The target is a cold-shock protein from Deinococcus.

Target sequence: MTDPQRVTAHFGEDLGGASLPGSITAMEGRGGVLRVALTPPTDGPQPSTGSECELEMHDGGRFRFVVTELLPESAEYRMKLLGKG

Starting nanobody, numbered sequentially along its chain: QVQLVESGGALVQPGGSLRLSCAASGFINILYDFRWYRQAPGKEREWVAYIDVFLDETSYEDSVKGRFTISRDDARNTVYLQMNSLKPEDTAVYYCAKGYVGSSDSDYDSWGQGTQVTVSS

Predicted starting complex, target first:
């Protein structure tokens, strides 16, 4: 599991319902944790710790995640799986 | 669309070994897990083994624990079932299936033709 996978992160009202394209860059820990690079929003606030999103996978699968850490040096977010979307 | 094709089944003697392959025809989503099922003549299909790379989990039906090992080769888009110490009771058609993490048995996809394993003295 070393190849990035393309995703779209769909955020809630706190981010204006933004849908941000990106990619999974790493699978971390004992599972349920991803590092995800996201295209910055063109308007409005950036995702922050505690932001919840639905990651839509390249094949349409949807899973709920929460941002647990910002990794600004690489424009990545660490996210933890909450469940199936 | 990911499609799965099972192969590697054969006739073997008790105590023998086989490795089954489940080849995927598309890019495998990082959040897929995979299962092997088997169906013996006149019996209902039963779960055998499970692998989830994202959650770093495997598990096995009790009668195969210690004898069967499920594994995944992402470079080859293939899931394997290594079967050791085979018994006549392992005779069945073996099927591979995929689903997203946390899916129930009814959500698993791809019940192809399977591959026949026969363990006979």

All structures and binding effects here are computed rather than measured, and they may be mistaken.

## Position 100

The first candidate puts alanine in place of the binder's Tyr100, a CDR3 residue that hydrogen-bonds to target Asp59 and rests against Gly61 and Phe63. Is it predicted to bind more tightly or more loosely than the starting design?

More loosely, so Tyr100 stays. The variant cannot be placed reliably on the target, but alanine probably gives up both a ring that covers Phe63 and a hydroxyl that can reach Asp59.

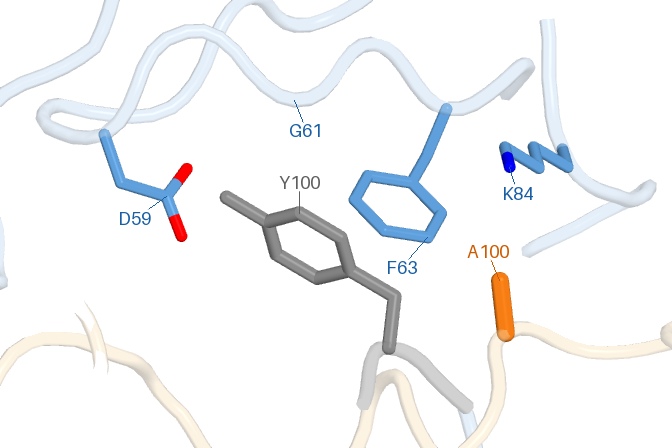
Alanine in place of Tyr100 near target Asp59, Gly61 and Phe63, with the old side chain gray, the new one orange and target residues blue. In every panel, a dashed line is a polar contact in that particular model; the text counts only contacts that most of the models share.

## Positions 30, 56 and 101

Now take proline in place of Ile30, glutamate in place of Asp56 and threonine in place of Val101, one in each CDR. On the target, Ile30 touches Ile24 and Met27, Asp56 touches Arg30, and Val101 touches Phe63. What happens to the interaction?

It is predicted to loosen, and the changes are dropped. With no dependable structure, we cannot single out a cause.

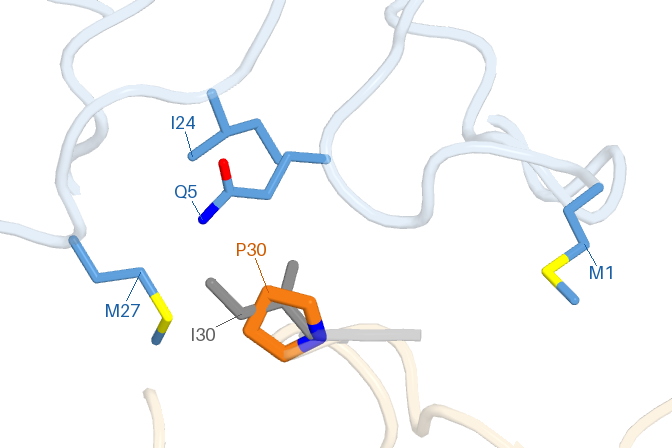
Proline in place of Ile30, with target Ile24 and Met27.

## Position 54

Consider tryptophan in place of Phe54, whose ring reaches from CDR2 to target Met27, Gly32, Leu34, Phe65 and Leu81. Would you agree with a colleague who expects poorer binding?

The prediction does, and Phe54 remains. The new contacts are uncertain, but tryptophan's double ring may be too bulky for this hydrophobic patch.

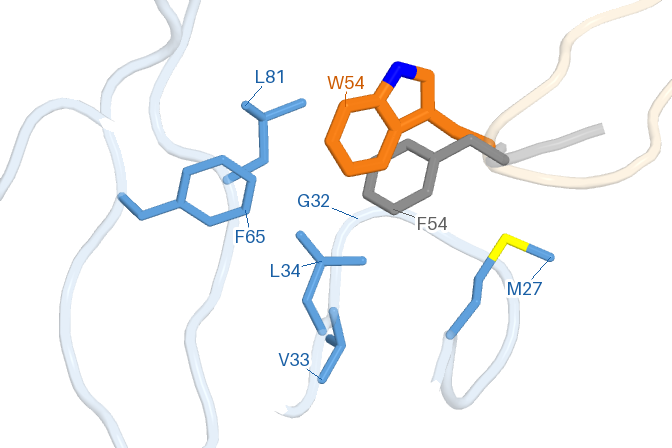
Tryptophan in place of Phe54, overlaid on the earlier complex, with target Met27, Leu34, Phe65 and Leu81.

## Positions 28, 53 and 101

This candidate has threonine in place of Ile28, serine in place of Val53 and leucine in place of Val101. Ile28 in CDR1 grazes target Gln5, Val53 in CDR2 grazes target Met27, and Val101 lies against target Phe63. Tighter or looser?

Looser, by prediction, so we keep the starting design. No clear binding arrangement emerges, and the three effects cannot be separated.

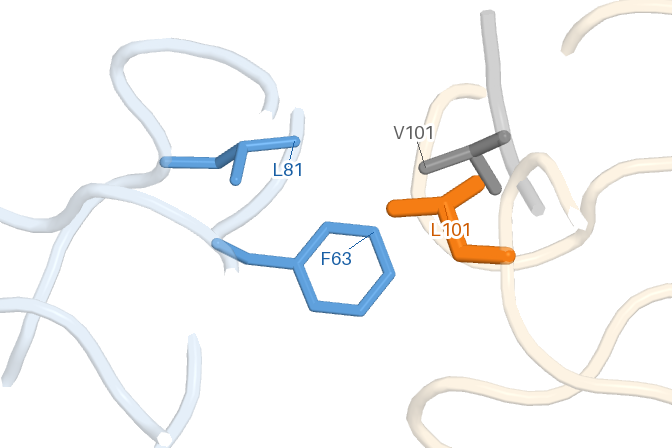
Leucine in place of Val101, with target Phe63 and Leu81.

## Positions 30, 101 and 102

Try proline in place of Ile30, threonine in place of Val101 and leucine in place of Gly102. Ile30 meets target Ile24 and Met27, Val101 meets target Phe63, and Gly102 in CDR3 has no lasting contact. What does this combination do?

It tightens the predicted interaction and becomes the best design so far. Pro30 keeps isoleucine's partners and adds target Leu34, Thr101 only brushes target Phe63 and Leu81, and Leu102 reaches target Gly83 and Lys84. Binder Leu31 also gains target Leu34 and Phe65, while binder Val53 settles against target Met27.

The changes at 30 and 101 also appear in a weaker candidate, so it is tempting to credit leucine's added surface. But that candidate alters Asp56 too, so leucine's effect is not isolated.

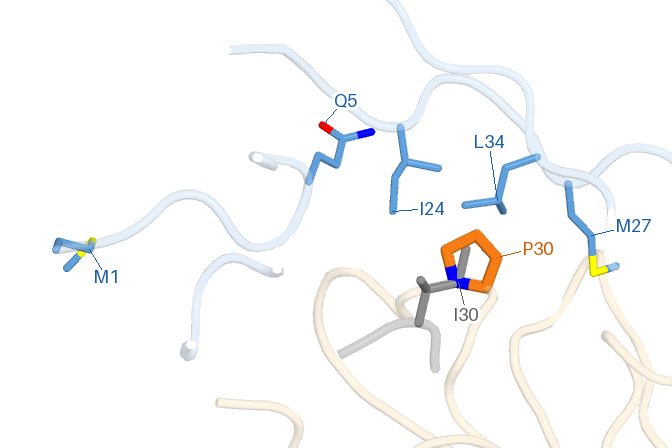
Proline in place of Ile30, with target Ile24, Met27 and Leu34.

## Position 29

Next comes phenylalanine in place of Asn29, a CDR1 residue in light contact with target Pro4, Ile24 and Met57. Is it true that this binds more poorly than the best design so far?

Yes, far more poorly in the prediction, and Asn29 stays. The modelled complex is unreliable, though a large ring may simply lack room here. Light contact need not mean empty space.

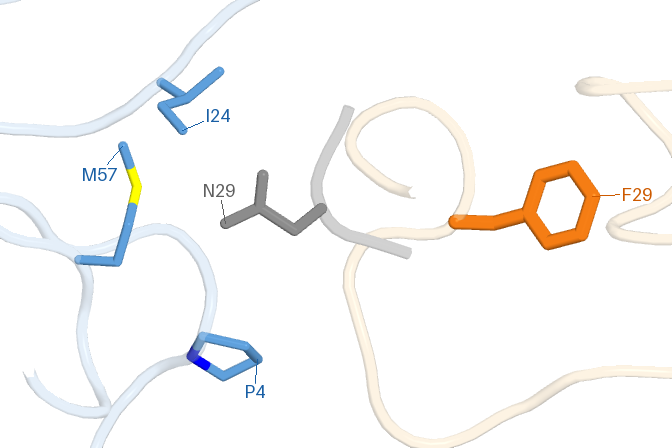
Phenylalanine in place of Asn29, overlaid on the earlier complex, with target Pro4, Ile24 and Met57.

## Position 30

Suppose we have methionine in place of Pro30, which sits against target Ile24, Met27 and Leu34. Is the grip firmer or weaker?

It is computed to be weaker, so Pro30 is retained. Methionine touches Ile24 and Met27 but misses Leu34. Binder Thr101 gains target Phe63, while binder Phe27, Leu31 and Val53 lose target Gln5, Phe65 and Met27, respectively. Proline's rigid ring may hold CDR1 in a shape that suits its neighbours.

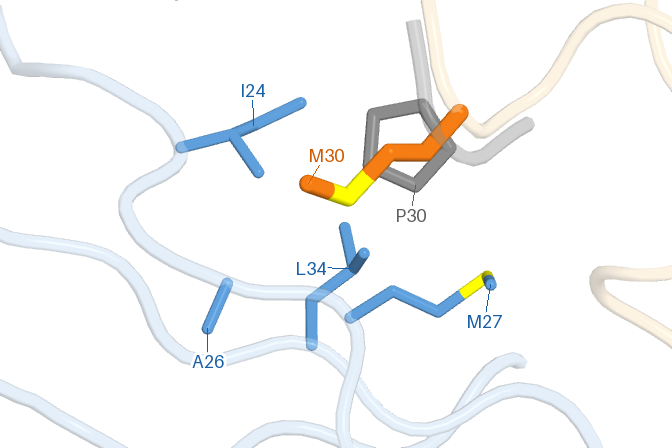
Methionine in place of Pro30, with target Ile24, Met27 and Leu34.

## Position 107

The binder's Asp107, in CDR3, only just reaches target Lys84. What does glutamate in place of Asp107 do to the interaction?

Nothing notable: predicted binding holds, and the change is not carried forward. The longer side chain does form a salt bridge with Lys84, but the cost of shedding water and ordering two flexible side chains may cancel the gain.

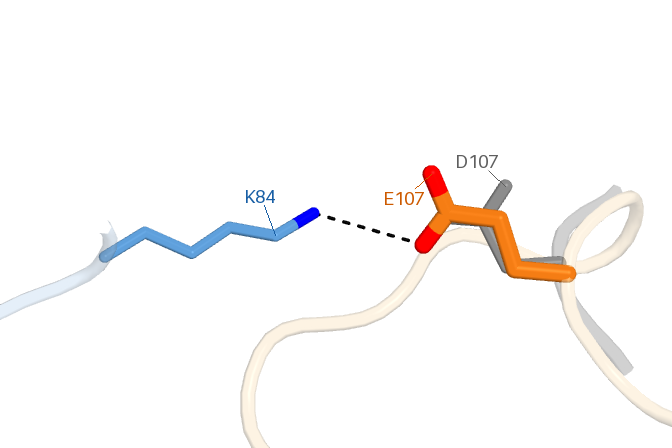
Glutamate in place of Asp107, with target Lys84.

## Position 54 again

Now put tyrosine in place of Phe54, which nestles among target Met27, Gly32, Val33, Leu34, Phe65 and Leu81 and shares a backbone hydrogen bond with Gly32. A colleague expects weaker binding; do you?

Predicted binding is much weaker, and Phe54 stays. There is no trustworthy structure to inspect, but the added hydroxyl would plausibly be crowded among nonpolar groups with no hydrogen-bond partner.

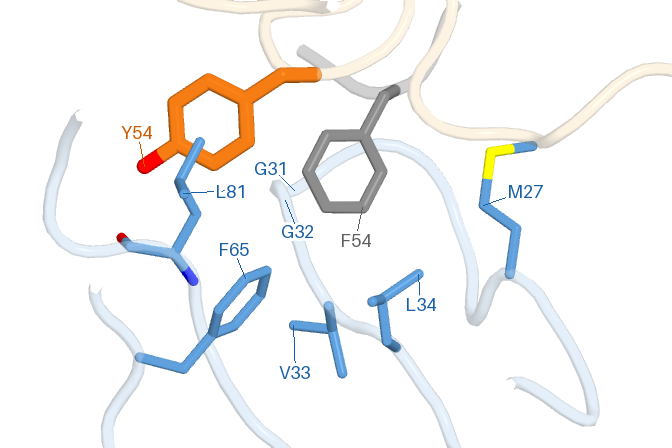
Tyrosine in place of Phe54, overlaid on the earlier complex, with target Met27, Gly32, Leu34, Phe65 and Leu81.

## Position 27

This candidate carries asparagine in place of Phe27, a CDR1 residue lying against target Pro4 and Gln5. Is it a tighter or a looser binder?

Tighter, as computed, and it becomes the best design so far. Asn27 touches target Met1 and Pro4. Binder Asn29 now rests on target Met57 and hydrogen-bonds to His58 and the backbone of Pro4. Meanwhile, binder Pro30, Leu31 and Val53 lose target Leu34, Phe65 and Met27, respectively. The smaller residue may let the loop shift so that Asn29 engages more fully.

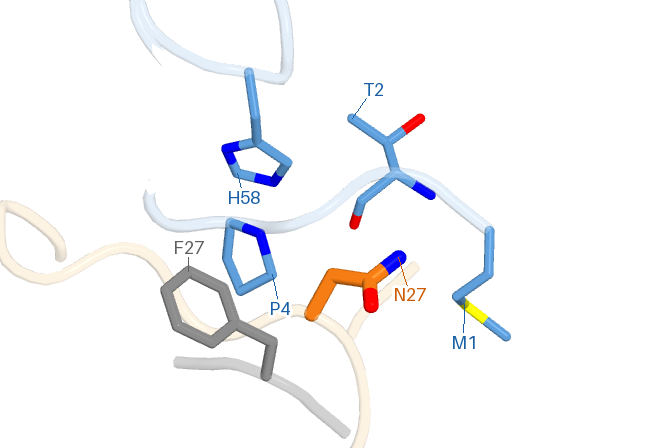
Asparagine in place of Phe27, with the old binder overlaid on the new complex, near target Met1, Pro4 and His58.

## Positions 32, 56 and 102

Take asparagine in place of Tyr32, glutamate in place of Asp56 and glutamate in place of Leu102. Tyr32 in CDR1 hydrogen-bonds to target Asp59, and Asp56 forms a salt bridge with target Arg30. Leu102 covers target Leu81, Gly83 and Lys84, with a backbone hydrogen bond to the lysine. How does the interaction respond?

It is predicted to loosen greatly, and none of the changes is kept. Asn32 has no stable contact, Glu56 touches Arg30 without the salt bridge, and Glu102 merely skims leucine's partners. Binder Asn27 gains a hydrogen bond to the target backbone at Thr2, while binder Asn29 loses its bond to target Pro4. All three changed sites give something up, so each could contribute.

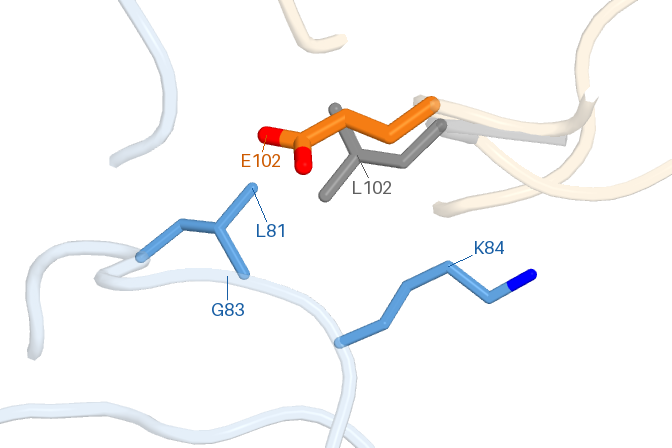
Glutamate in place of Leu102, with target Leu81, Gly83 and Lys84.

## Position 105

Here is proline in place of Asp105, a CDR3 residue with no persistent target contact. Is a colleague justified in expecting poorer binding?

No, predicted binding is stronger, and this becomes the best design so far. Pro105 has no persistent contact either. Elsewhere, binder Leu31 regains target Phe65 and binder Leu55 meets target Leu81. Binder Asn29 trades its hydrogen bond to target Pro4 for packing, and binder Pro30 loses target Gln5. Contacts at 105 do not explain the result; proline may stiffen CDR3 in a useful shape, or removing the charge may help.

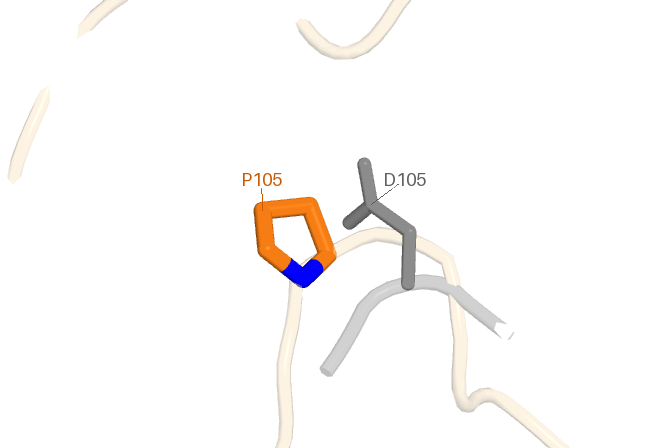
Proline in place of Asp105, with no target residue near enough to draw.

## Positions 28, 29 and 103

Consider valine in place of Ile28, glutamine in place of Asn29 and aspartate in place of Ser103. Ile28 brushes target Pro4 and Gln5, and Ser103 in CDR3 brushes target Lys84. Asn29 fits against target Pro4, Met57 and His58, hydrogen-bonding to the histidine. Stronger or weaker?

Far weaker, by prediction, and the changes are discarded. Glutamine may be too long for asparagine's niche, but with an uncertain structure and three changes at once, that is a guess.

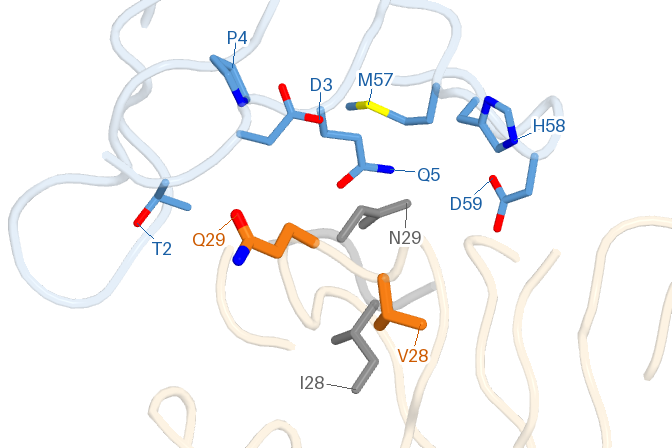
Glutamine in place of Asn29 and valine in place of Ile28, with target Pro4, Gln5, Met57 and His58.

## Position 102

The binder's Leu102 lies across target Leu81, Gly83 and Lys84. What does lysine in place of Leu102 do?

It loosens the modelled interaction, so leucine remains. Lysine keeps Leu81 and Lys84 but loses Gly83, while binder Tyr32 adds packing against target Asp59. A positive charge beside Lys84 is probably unwelcome, and leucine's branched shape may cover this surface better.

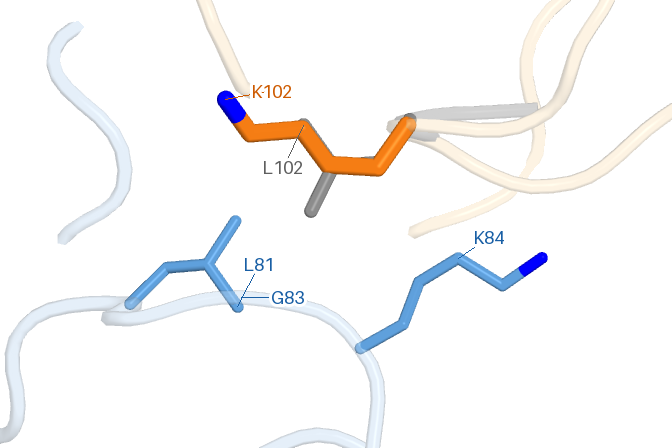
Lysine in place of Leu102, with target Leu81, Gly83 and Lys84.

## Positions 30, 32 and 54

Now try leucine in place of Pro30 and arginine in place of both Tyr32 and Phe54. Pro30 touches target Ile24 and Met27, and Tyr32 hydrogen-bonds to target Asp59. Phe54 occupies its hydrophobic patch, with backbone hydrogen bonds to target Gly31 and Gly32. Would you side with someone who says binding suffers?

The prediction does, by a wide margin, and all three are dropped. The binder's placement is unclear. A charge in the hydrophobic patch is a plausible cause, although the other changes could matter too.

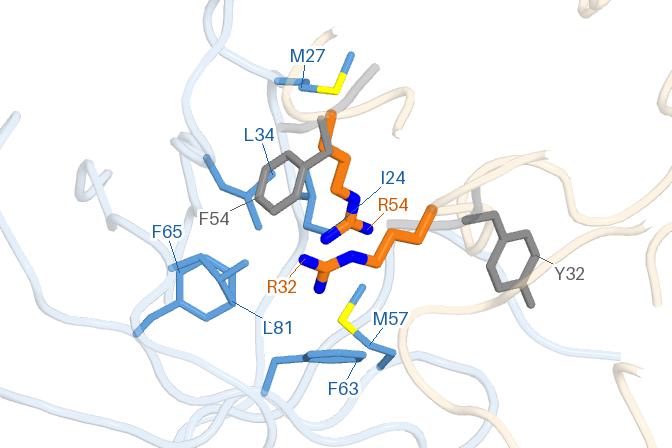
Arginine in place of Phe54 and Tyr32, overlaid on the earlier complex, with target Met27, Leu34, Phe63 and Phe65.

## Position 31

Take valine in place of Leu31, which extends from CDR1 to target Leu34, Met57, Phe63 and Phe65. Is this tighter or looser than the best design so far?

Much looser, as computed, and Leu31 stays. The new contacts cannot be established. Valine is also hydrophobic, but it is shorter and branches nearer the backbone, so it probably cannot fill the same space.

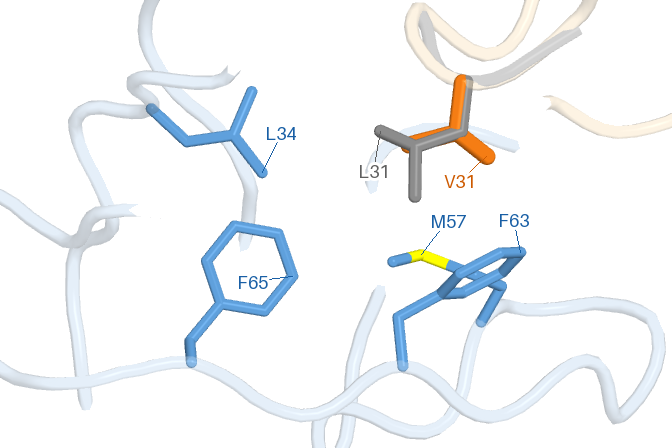
Valine in place of Leu31, with target Leu34, Met57, Phe63 and Phe65.

## What does this target want?

The best design overall has asparagine in place of Phe27, proline in place of Ile30, threonine in place of Val101, leucine in place of Gly102 and proline in place of Asp105. It is predicted to bind far better than the starting design, with moderate confidence in the modelled interface.

Its sequence: QVQLVESGGALVQPGGSLRLSCAASGNINPLYDFRWYRQAPGKEREWVAYIDVFLDETSYEDSVKGRFTISRDDARNTVYLQMNSLKPEDTAVYYCAKGYTLSSPSDYDSWGQGTQVTVSS

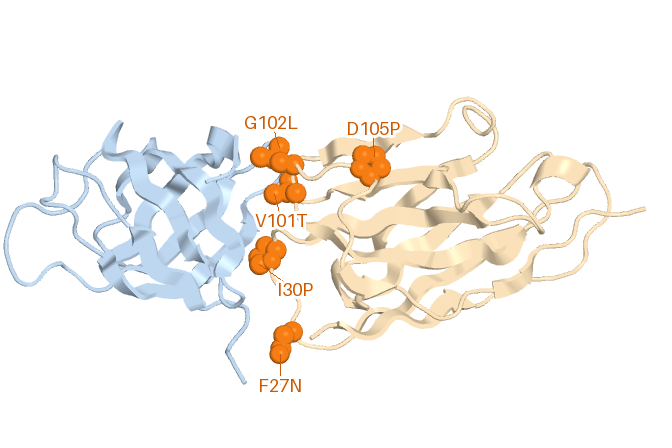
The whole final complex, with the target pale blue, the binder pale orange and the side chains that differ from the start as orange spheres.

The predictions favor closely fitted hydrophobic side chains on the target's strands. Binder Phe54 covers the patch around target Met27, Leu34, Phe65 and Leu81, and binder Leu31 extends that coverage to target Met57 and Phe63. Flanking them, a rigid Pro30 meets target Ile24 and Met27, and an uncharged Leu102 spans target Leu81, Gly83 and Lys84.

At the target's loops, they favor polar partners: binder Tyr100 and Tyr32 for target Asp59, Asn29 for target His58, and Asp56 near target Arg30, although Tyr32 and Asp56 are never changed alone. Asn27 and Pro105 are also favored in the binder, possibly through loop shape.

They argue against a larger or more polar ring at binder position 54, a shorter side chain at 31, a bulky ring at 29, loss of the tyrosine at 100 and a charge at 102. An extra salt bridge to target Lys84 brings no notable predicted gain.